Biochemist: The target is a bacterial SRPBCC family protein.

Target sequence: MTTLERSIVIKGTAEEIDAITSDGDRLPEWYAGITNATSDDVFPEPGGKVEMKYKSAGITFDMSQTSLENEPAKGGKYKMEGMITGVYESILEPVDEGTRFTLKFDYEMPGGGVGKLVDKLVVERMNAKNLEESLENLKTLVEGK

Starting minibinder: SEEIVEKRMEQHQKDSFALYKKYGLDTGKPVSPETQKAFEKELKALVIDYLRFLIDYLGSEEAKRLLKALQ

Co-folded model of the target and the binder:
């Protein structure tokens, strides 16, 4: 189990940010590596699901996430399934300069002990970079209107 | 240089992810013990090659320790 956490301060309200981040169809607009996403009509409510395509290193994977918890404009938890299995947690916190948006990602690679070495060498770095890029993309999207 | 290291890392990412896909480990569903064993053998070979690159090109002490642990 590997845990990644990144935060960014965005000049916007929690409601403005939540309107984007809770819309599963909009994931390709800001989350790095997602090239296609289709939300069901329940997401972001618990049990709602987003089917997505994730591209990394020239290879496309099918991934999905299921909402576990949702508190509008405060945060949520989402179960990620596919090549990587894990849980995302989003947290929105009002601050003087806008909103601090935090993503936590707890995940595992399949493949036993050798899979853990691939994670240490490659996947953790990739996931950390994707988290950072996604937060910067979201900031640009919200602050650019 | 920095570009050579980055390209080698990207190639390793591509090769390892292709192995996950080849053996059906990209779905989150379990595979047979035989498939798991074949996958781990091939993945280990890729990891050893990448660790040797890191040792040869960067002198990485961490890569030396990991290579010793795999052998």
């Amino acid at each position: 189990m590997t845990t990644l956490e990144r935060s960014i301060v965005i000049k916007g309200t929690a409601e403005e940010i939540d309107a984007i981040t809770s819309d599963g169809d909009r994931l390709p607009e800001w989350y790095a590596g997602i090239t296609n996403a289709t939300s069901d009509d329940v997401f972001p409510e618990p049990g709602g699901k987003v089917e997505m395509k994730y591209k990394s290193a020239g290879i496309t994977f099918d991934m999905s996430q299921t909402s576990l918890e949702n508190e509008p404009a405060k945060g949520g938890k989402y179960k990620m399934e596919g090549m990587i299995t894990g849980v995302y947690e989003s947290i929105l916190e009002p601050v003087d300069e806008g909103t601090r948006f935090t993503l936590k990602f707890d995940y595992e690679m399949p493949g036993g002990g050798v899979g853990k070495l691939v994670d240490k060498l490659v996947v953790e770095r990739m996931n950390a970079k994707n988290l950072e890029e996604s937060l910067e993309n979201l900031k640009t999207l919200v602050e650019g209107k | 240089s920095e570009e050579i290291v980055e390209k080698r890392m990207e190639q390793h990412q591509k090769d390892s992810f292709a192995l996950y896909k080849k053996y059906g480990l990209d779905t989150g569903k379990p595979v047979s013990p035989e498939t798991q064993k074949a996958f781990e053998k091939e993945l280990k070979a890729l990891v050893i090659d990448y660790l040797r690159f890191l040792i040869d090109y960067l002198g990485s002490e961490e890569a030396k320790r990991l290579l010793k642990a795999l052998q």

Structural biologist: The structures and binding effects we discuss are all predictions, not measurements.

Biochemist: Do the binder mutations K14Y, Y20R, L66I and L70M together leave affinity intact?

Structural biologist: Yes, predicted affinity is about the same, so the starting design remains the parent. Binder Y14 rests against target A57, G58 and I59, while R20 keeps the tyrosine's contacts and adds a salt bridge to target D119. Binder positions 66 and 70 shift from target L117 to V118 and V114, both of which binder L43 lets go. Gains and losses may cancel.

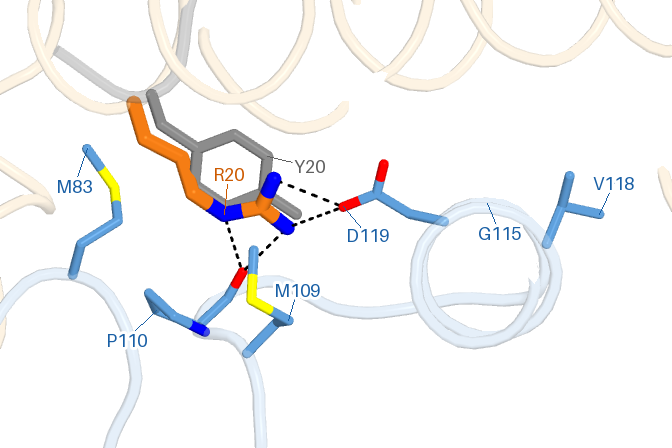
Y20R near target M83, M109, P110 and D119, with the old side chain gray, the new one orange and target residues blue. Throughout, dashed lines are the polar contacts of just the one model drawn; the discussion ignores those that don't recur across predictions.

Biochemist: Summarise the binding consequence of M9A with L25I.

Structural biologist: Essentially unaltered binding is predicted, and the parent stays. Alanine gives up the methionine's contact with target R125, while the binder's loop residue 25 settles more closely against target P110. Neither contact appears decisive.

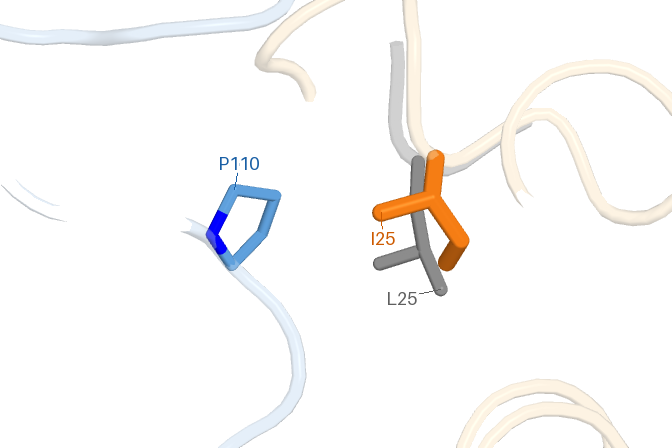
L25I beside target P110.

Biochemist: Should I expect F17Q with L70F to leave binding intact, or change it?

Structural biologist: Expect a large change for the worse, so neither is kept. In the parent, F17 on helix 1 nestles among target F61, M83, V123 and M126, and L70 meets target L117. The candidate cannot be placed reliably on the target. A polar amide plausibly suits that hydrophobic patch poorly, though L70F may contribute.

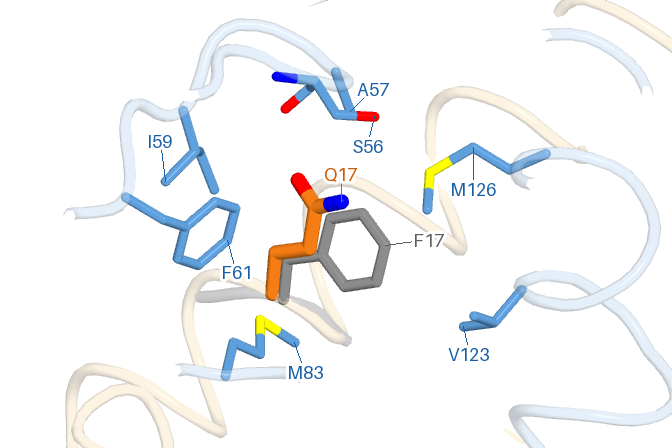
F17Q laid onto the parent's pose, near target F61, M83, V123 and M126.

Biochemist: Do H12M and L25M make the binder stick better?

Structural biologist: Yes, predicted binding improves greatly, and this candidate becomes the parent. The contacts don't readily explain it. Binder M12 only grazes target V122, where histidine sat more snugly, and M25 merely brushes target P110 and G111, much as leucine brushed M83 and P110. Elsewhere, binder K21 gains contact with target I59, and binder K44 with target V114.

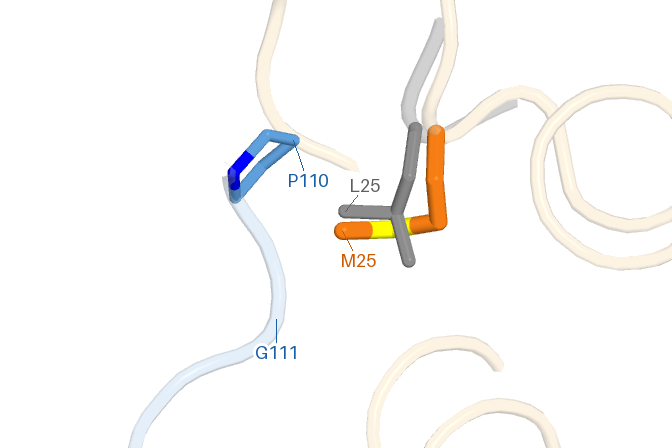
L25M beside target P110 and G111.

Biochemist: Do L43F and L70I leave affinity intact?

Structural biologist: No, predicted affinity drops, and the parent stays. On binder helix 2, F43 meets target V114 and V118 as leucine did, but I70 largely withdraws from target L117, and binder L51 loses target L121. The new shapes may fit this target helix less well, despite remaining hydrophobic.

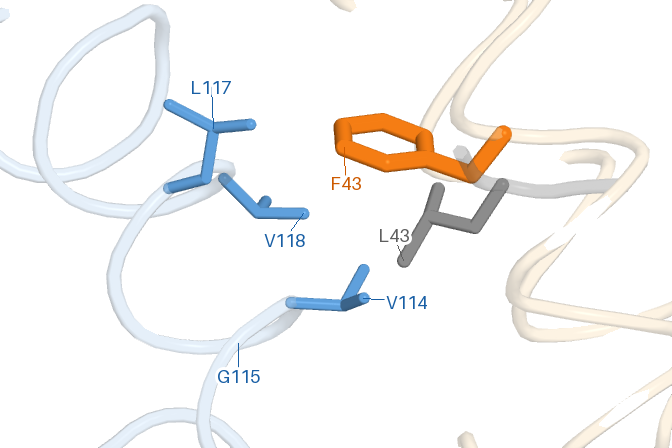
L43F near target V114, G115, L117 and V118.

Biochemist: Summarise what Q13L with T27A does to binding.

Structural biologist: Enhanced binding is predicted, and both mutations carry forward. Leucine gives up the glutamine's hydrogen bond to target S56 and contact with A57, but adds V123 alongside V122 and M126. A nonpolar side chain probably suits that greasy surface. Binder residue 27 only skims target G82 either way, though its contribution cannot be separated.

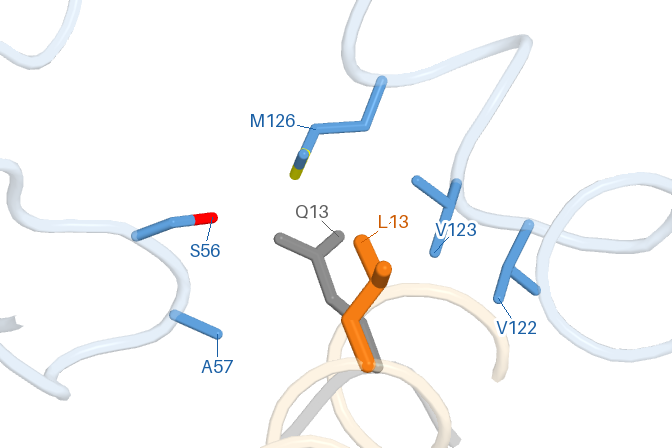
Q13L near target S56, A57, V122, V123 and M126.

Biochemist: Should I expect L54Y with E62A to preserve binding, or change it?

Structural biologist: Change it for the worse, by prediction, so the parent stays. Alanine removes the binder's salt bridge from helix 3 to target K120, and Y54 loses the leucine's faint contact with target L121. The missing charge pair is a likely cause.

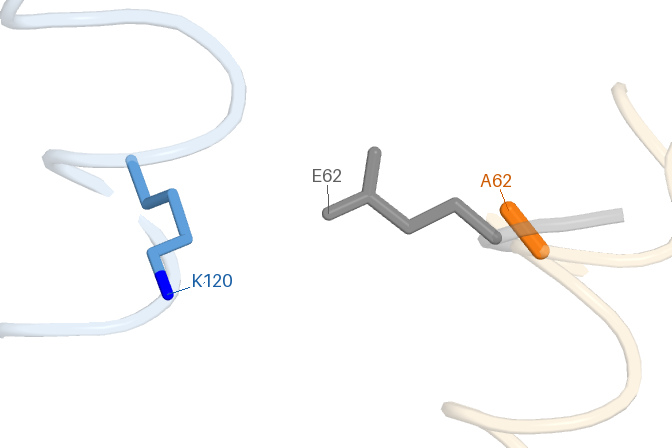
E62A beside target K120.

Biochemist: Do L13F and Y20L make the binder hold on more tightly?

Structural biologist: No, predicted binding is much worse, and both are dropped. Binder F13 retains the leucine's partners and adds target S56. Binder L20 still meets target P110, but loses M83, M109 and the hydrogen bond to the P110 backbone. The tyrosine's reach and hydroxyl are probably missed, although extra bulk at binder position 13 could also hurt.

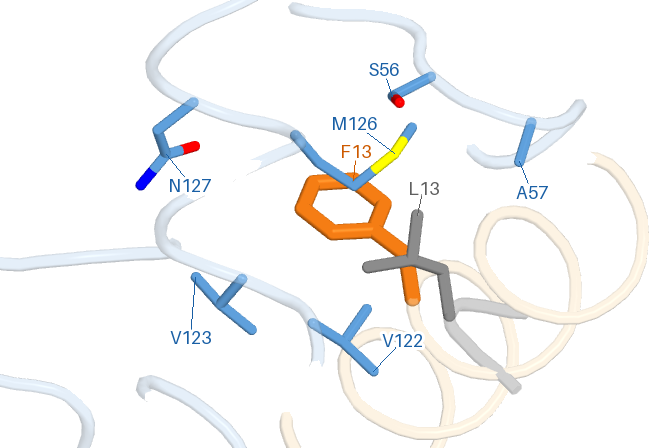
L13F near target S56, V122, V123 and M126.

Biochemist: Is affinity intact after Y50E and E62H?

Structural biologist: No, computed affinity falls sharply, so the parent stands. Binder Y50 lies against target L121 and V122, whereas glutamate, a poor match for nonpolar surfaces, finds no lasting partner. Binder H62 replaces the salt bridge to target K120 with a hydrogen bond. Both changes could be costly.

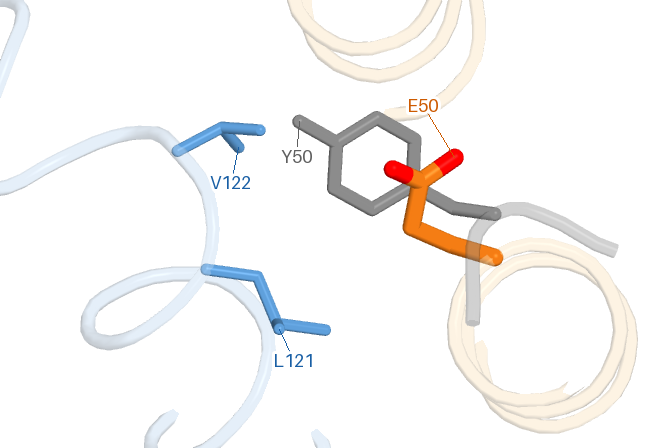
Y50E near target L121 and V122.

Biochemist: What is the binding consequence of S16I with G28N?

Structural biologist: Greatly reduced binding is predicted, and neither is kept. Both mutations actually build on faint contacts: binder I16 presses against target V118, while N28 meets target E81 and hydrogen-bonds to the G82 backbone. However, binder D26 loses its backbone pairing with target M83, and binder F17 loses target V123. The larger side chains may displace more valuable interactions.

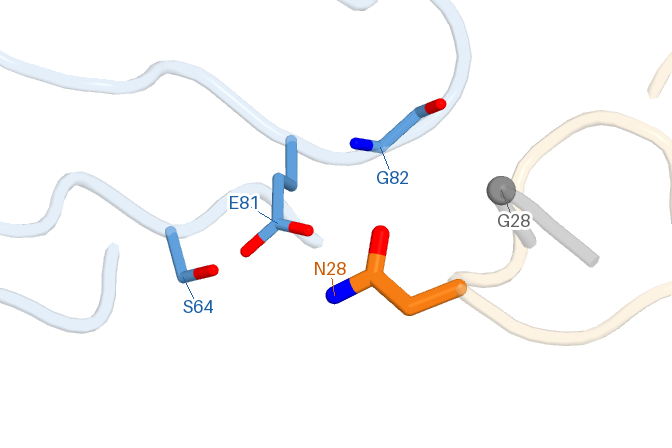
G28N near target S64, E81 and G82.

Biochemist: Should I expect E6W, K14F, F17M and Y20F to leave binding intact, or change it?

Structural biologist: Expect it to become much worse; the parent stays. Binder W6 gains packing against target M126 and K129, and F14 against target A57 and I59. But M17 loses target S56, V123 and M126, while F20 loses target M109 and, lacking a hydroxyl, the hydrogen bond to P110. Aromatics added further along the helix apparently cannot compensate.

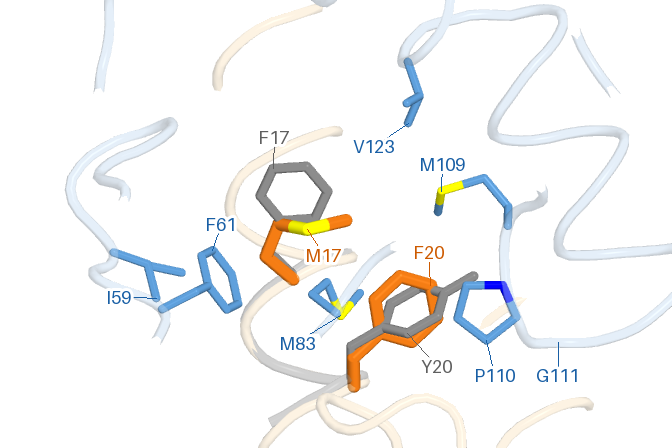
F17M and Y20F near target F61, M83, M109, P110 and V123.

Biochemist: Do M9A, M12F, K14H and V47T make the binder stick better?

Structural biologist: Yes, predicted binding improves, and all four enter the parent. Binder M12 rests against target V122 by this stage, but F12 spans target V118, L121 and V122. Binder H14 fits against target A57 and I59, which lysine only skimmed, and hydrogen-bonds to the A57 backbone. Binder A9 loses target R125 and most contact with V122, while T47 meets target L117 as valine did. The new rings plausibly help, but neither is tested alone.

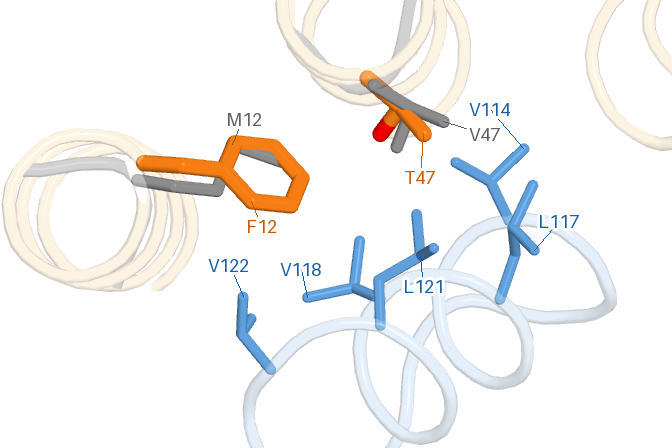
V47T and M12F near target V114, L117, V118, L121 and V122.

Biochemist: Do F17D and Q36K leave affinity intact?

Structural biologist: No, predicted affinity drops steeply, and both are discarded. No dependable bound arrangement emerges, so the new contacts are unknown. Binder Q36 only brushes target G111 and G112 in the parent, whereas F17 occupies the hydrophobic patch around target F61 and M83. The cost of burying a charge there is the likelier explanation.

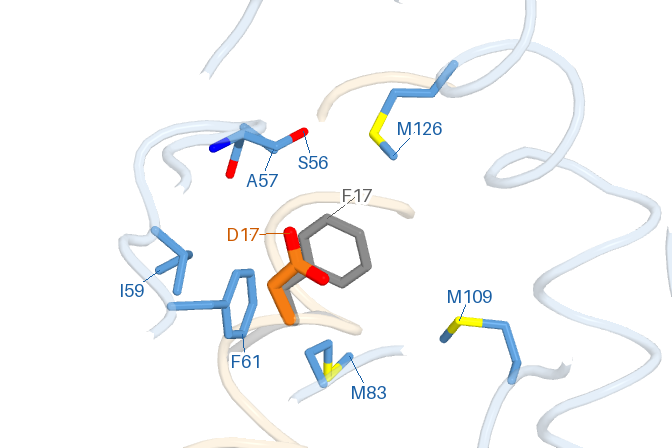
F17D laid onto the parent's pose, near target I59, F61, M83 and M126.

Biochemist: Summarise the binding consequence of K7E, H14K, S16A and T47V.

Structural biologist: Reduced binding is predicted, so the parent is unchanged. Restoring lysine at binder position 14 sacrifices the hydrogen bond to target A57 and loosens contact with A57 and I59. The other mutated positions keep much the same relationship to the target, which points toward histidine being useful without proving it. Binder F12, L13 and F17 also lose some packing.

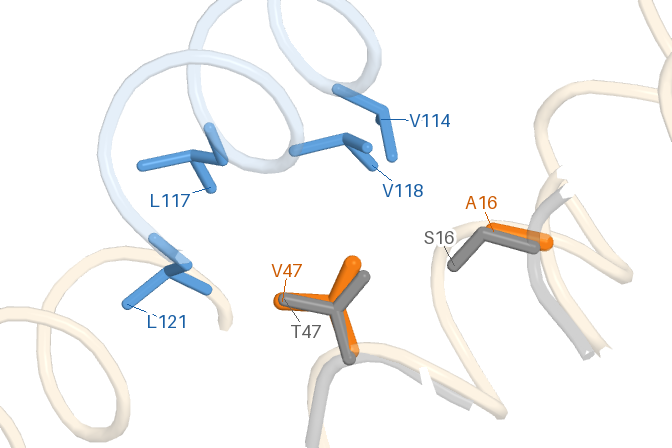
T47V and S16A near target V114, L117, V118 and L121.

Biochemist: Would L13H with E40Y leave binding intact, or change it?

Structural biologist: Change it greatly for the worse, in the prediction, so neither carries forward. Binder H13 hydrogen-bonds to target S56 but loses V123, resembling the earlier glutamine. Binder Y40 has less contact with target G111 than glutamate did, and binder E10, F12 and F17 shed contacts too. The polar bond seems a poor trade for hydrophobic fit.

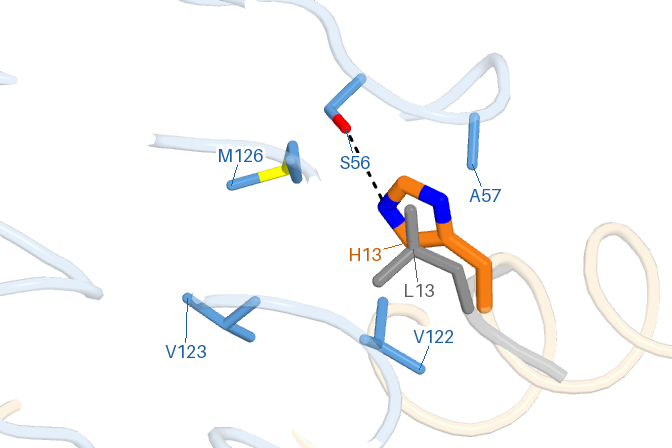
L13H near target S56, A57, V122, V123 and M126.

Biochemist: Do E10M and L54A make the binder stick better?

Structural biologist: No, they weaken predicted binding, and the parent stays. Binder M10 meets target A57 as glutamate did, while A54 loses a marginal contact with target L121. Binder G28 also loses its backbone hydrogen bond to target G82, but the local contacts offer no clear explanation.

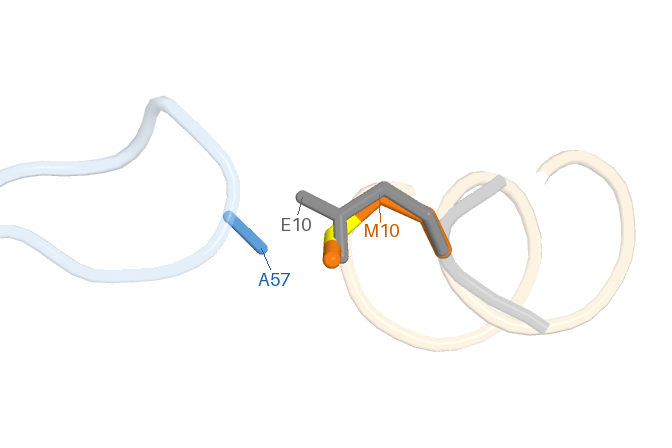
E10M beside target A57.

Biochemist: Which design comes out best overall?

Structural biologist: The one carrying M9A, H12F, Q13L, K14H, L25M, T27A and V47T relative to the start. It is predicted to bind far better than the starting design, and its interface is modelled with confidence.

Its sequence: SEEIVEKRAEQFLHDSFALYKKYGMDAGKPVSPETQKAFEKELKALTIDYLRFLIDYLGSEEAKRLLKALQ

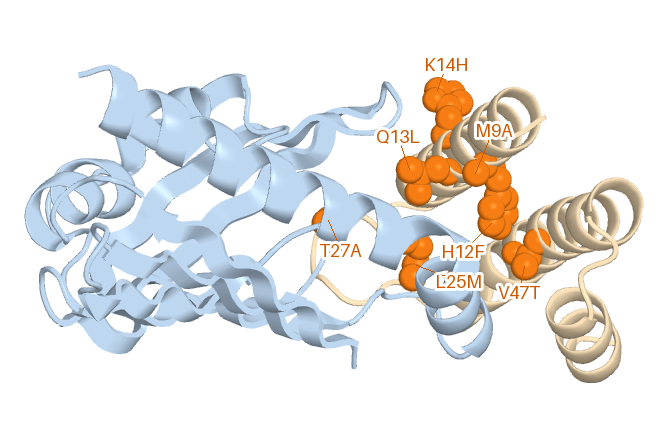
The whole final complex, with the target pale blue, the binder pale orange and side chains that differ from the start as orange spheres.

Biochemist: What does this target want from a binder?

Structural biologist: The predictions favor well-fitted hydrophobic side chains bordered by hydrogen bonds to the target's backbone. Because the mutations come in groups, individual preferences are inferences.

On binder helix 1, they favor phenylalanine at 17 against target F61, M83, V123 and M126, with leucine at 13 and phenylalanine at 12 along the target helix around V122. Tyrosine at 20 and histidine at 14 combine ring packing with hydrogen bonds to target P110 and A57, respectively. In the binder's loop, D26 and a small G28 pair with the backbone of target M83 and G82, and M25 accompanies the large gain for unclear reasons. On the other binder helices, L43, Y50 and L70 cover the target's nonpolar stretch from V114 to V122, while an acidic E62 meets target K120.

The predictions argue against polar or charged replacements at binder positions 13, 17 and 50, removing the tyrosine at 20 or the charge at 62, and adding bulk at 16 and 28 together. Extra contacts seem to help only when this central arrangement survives.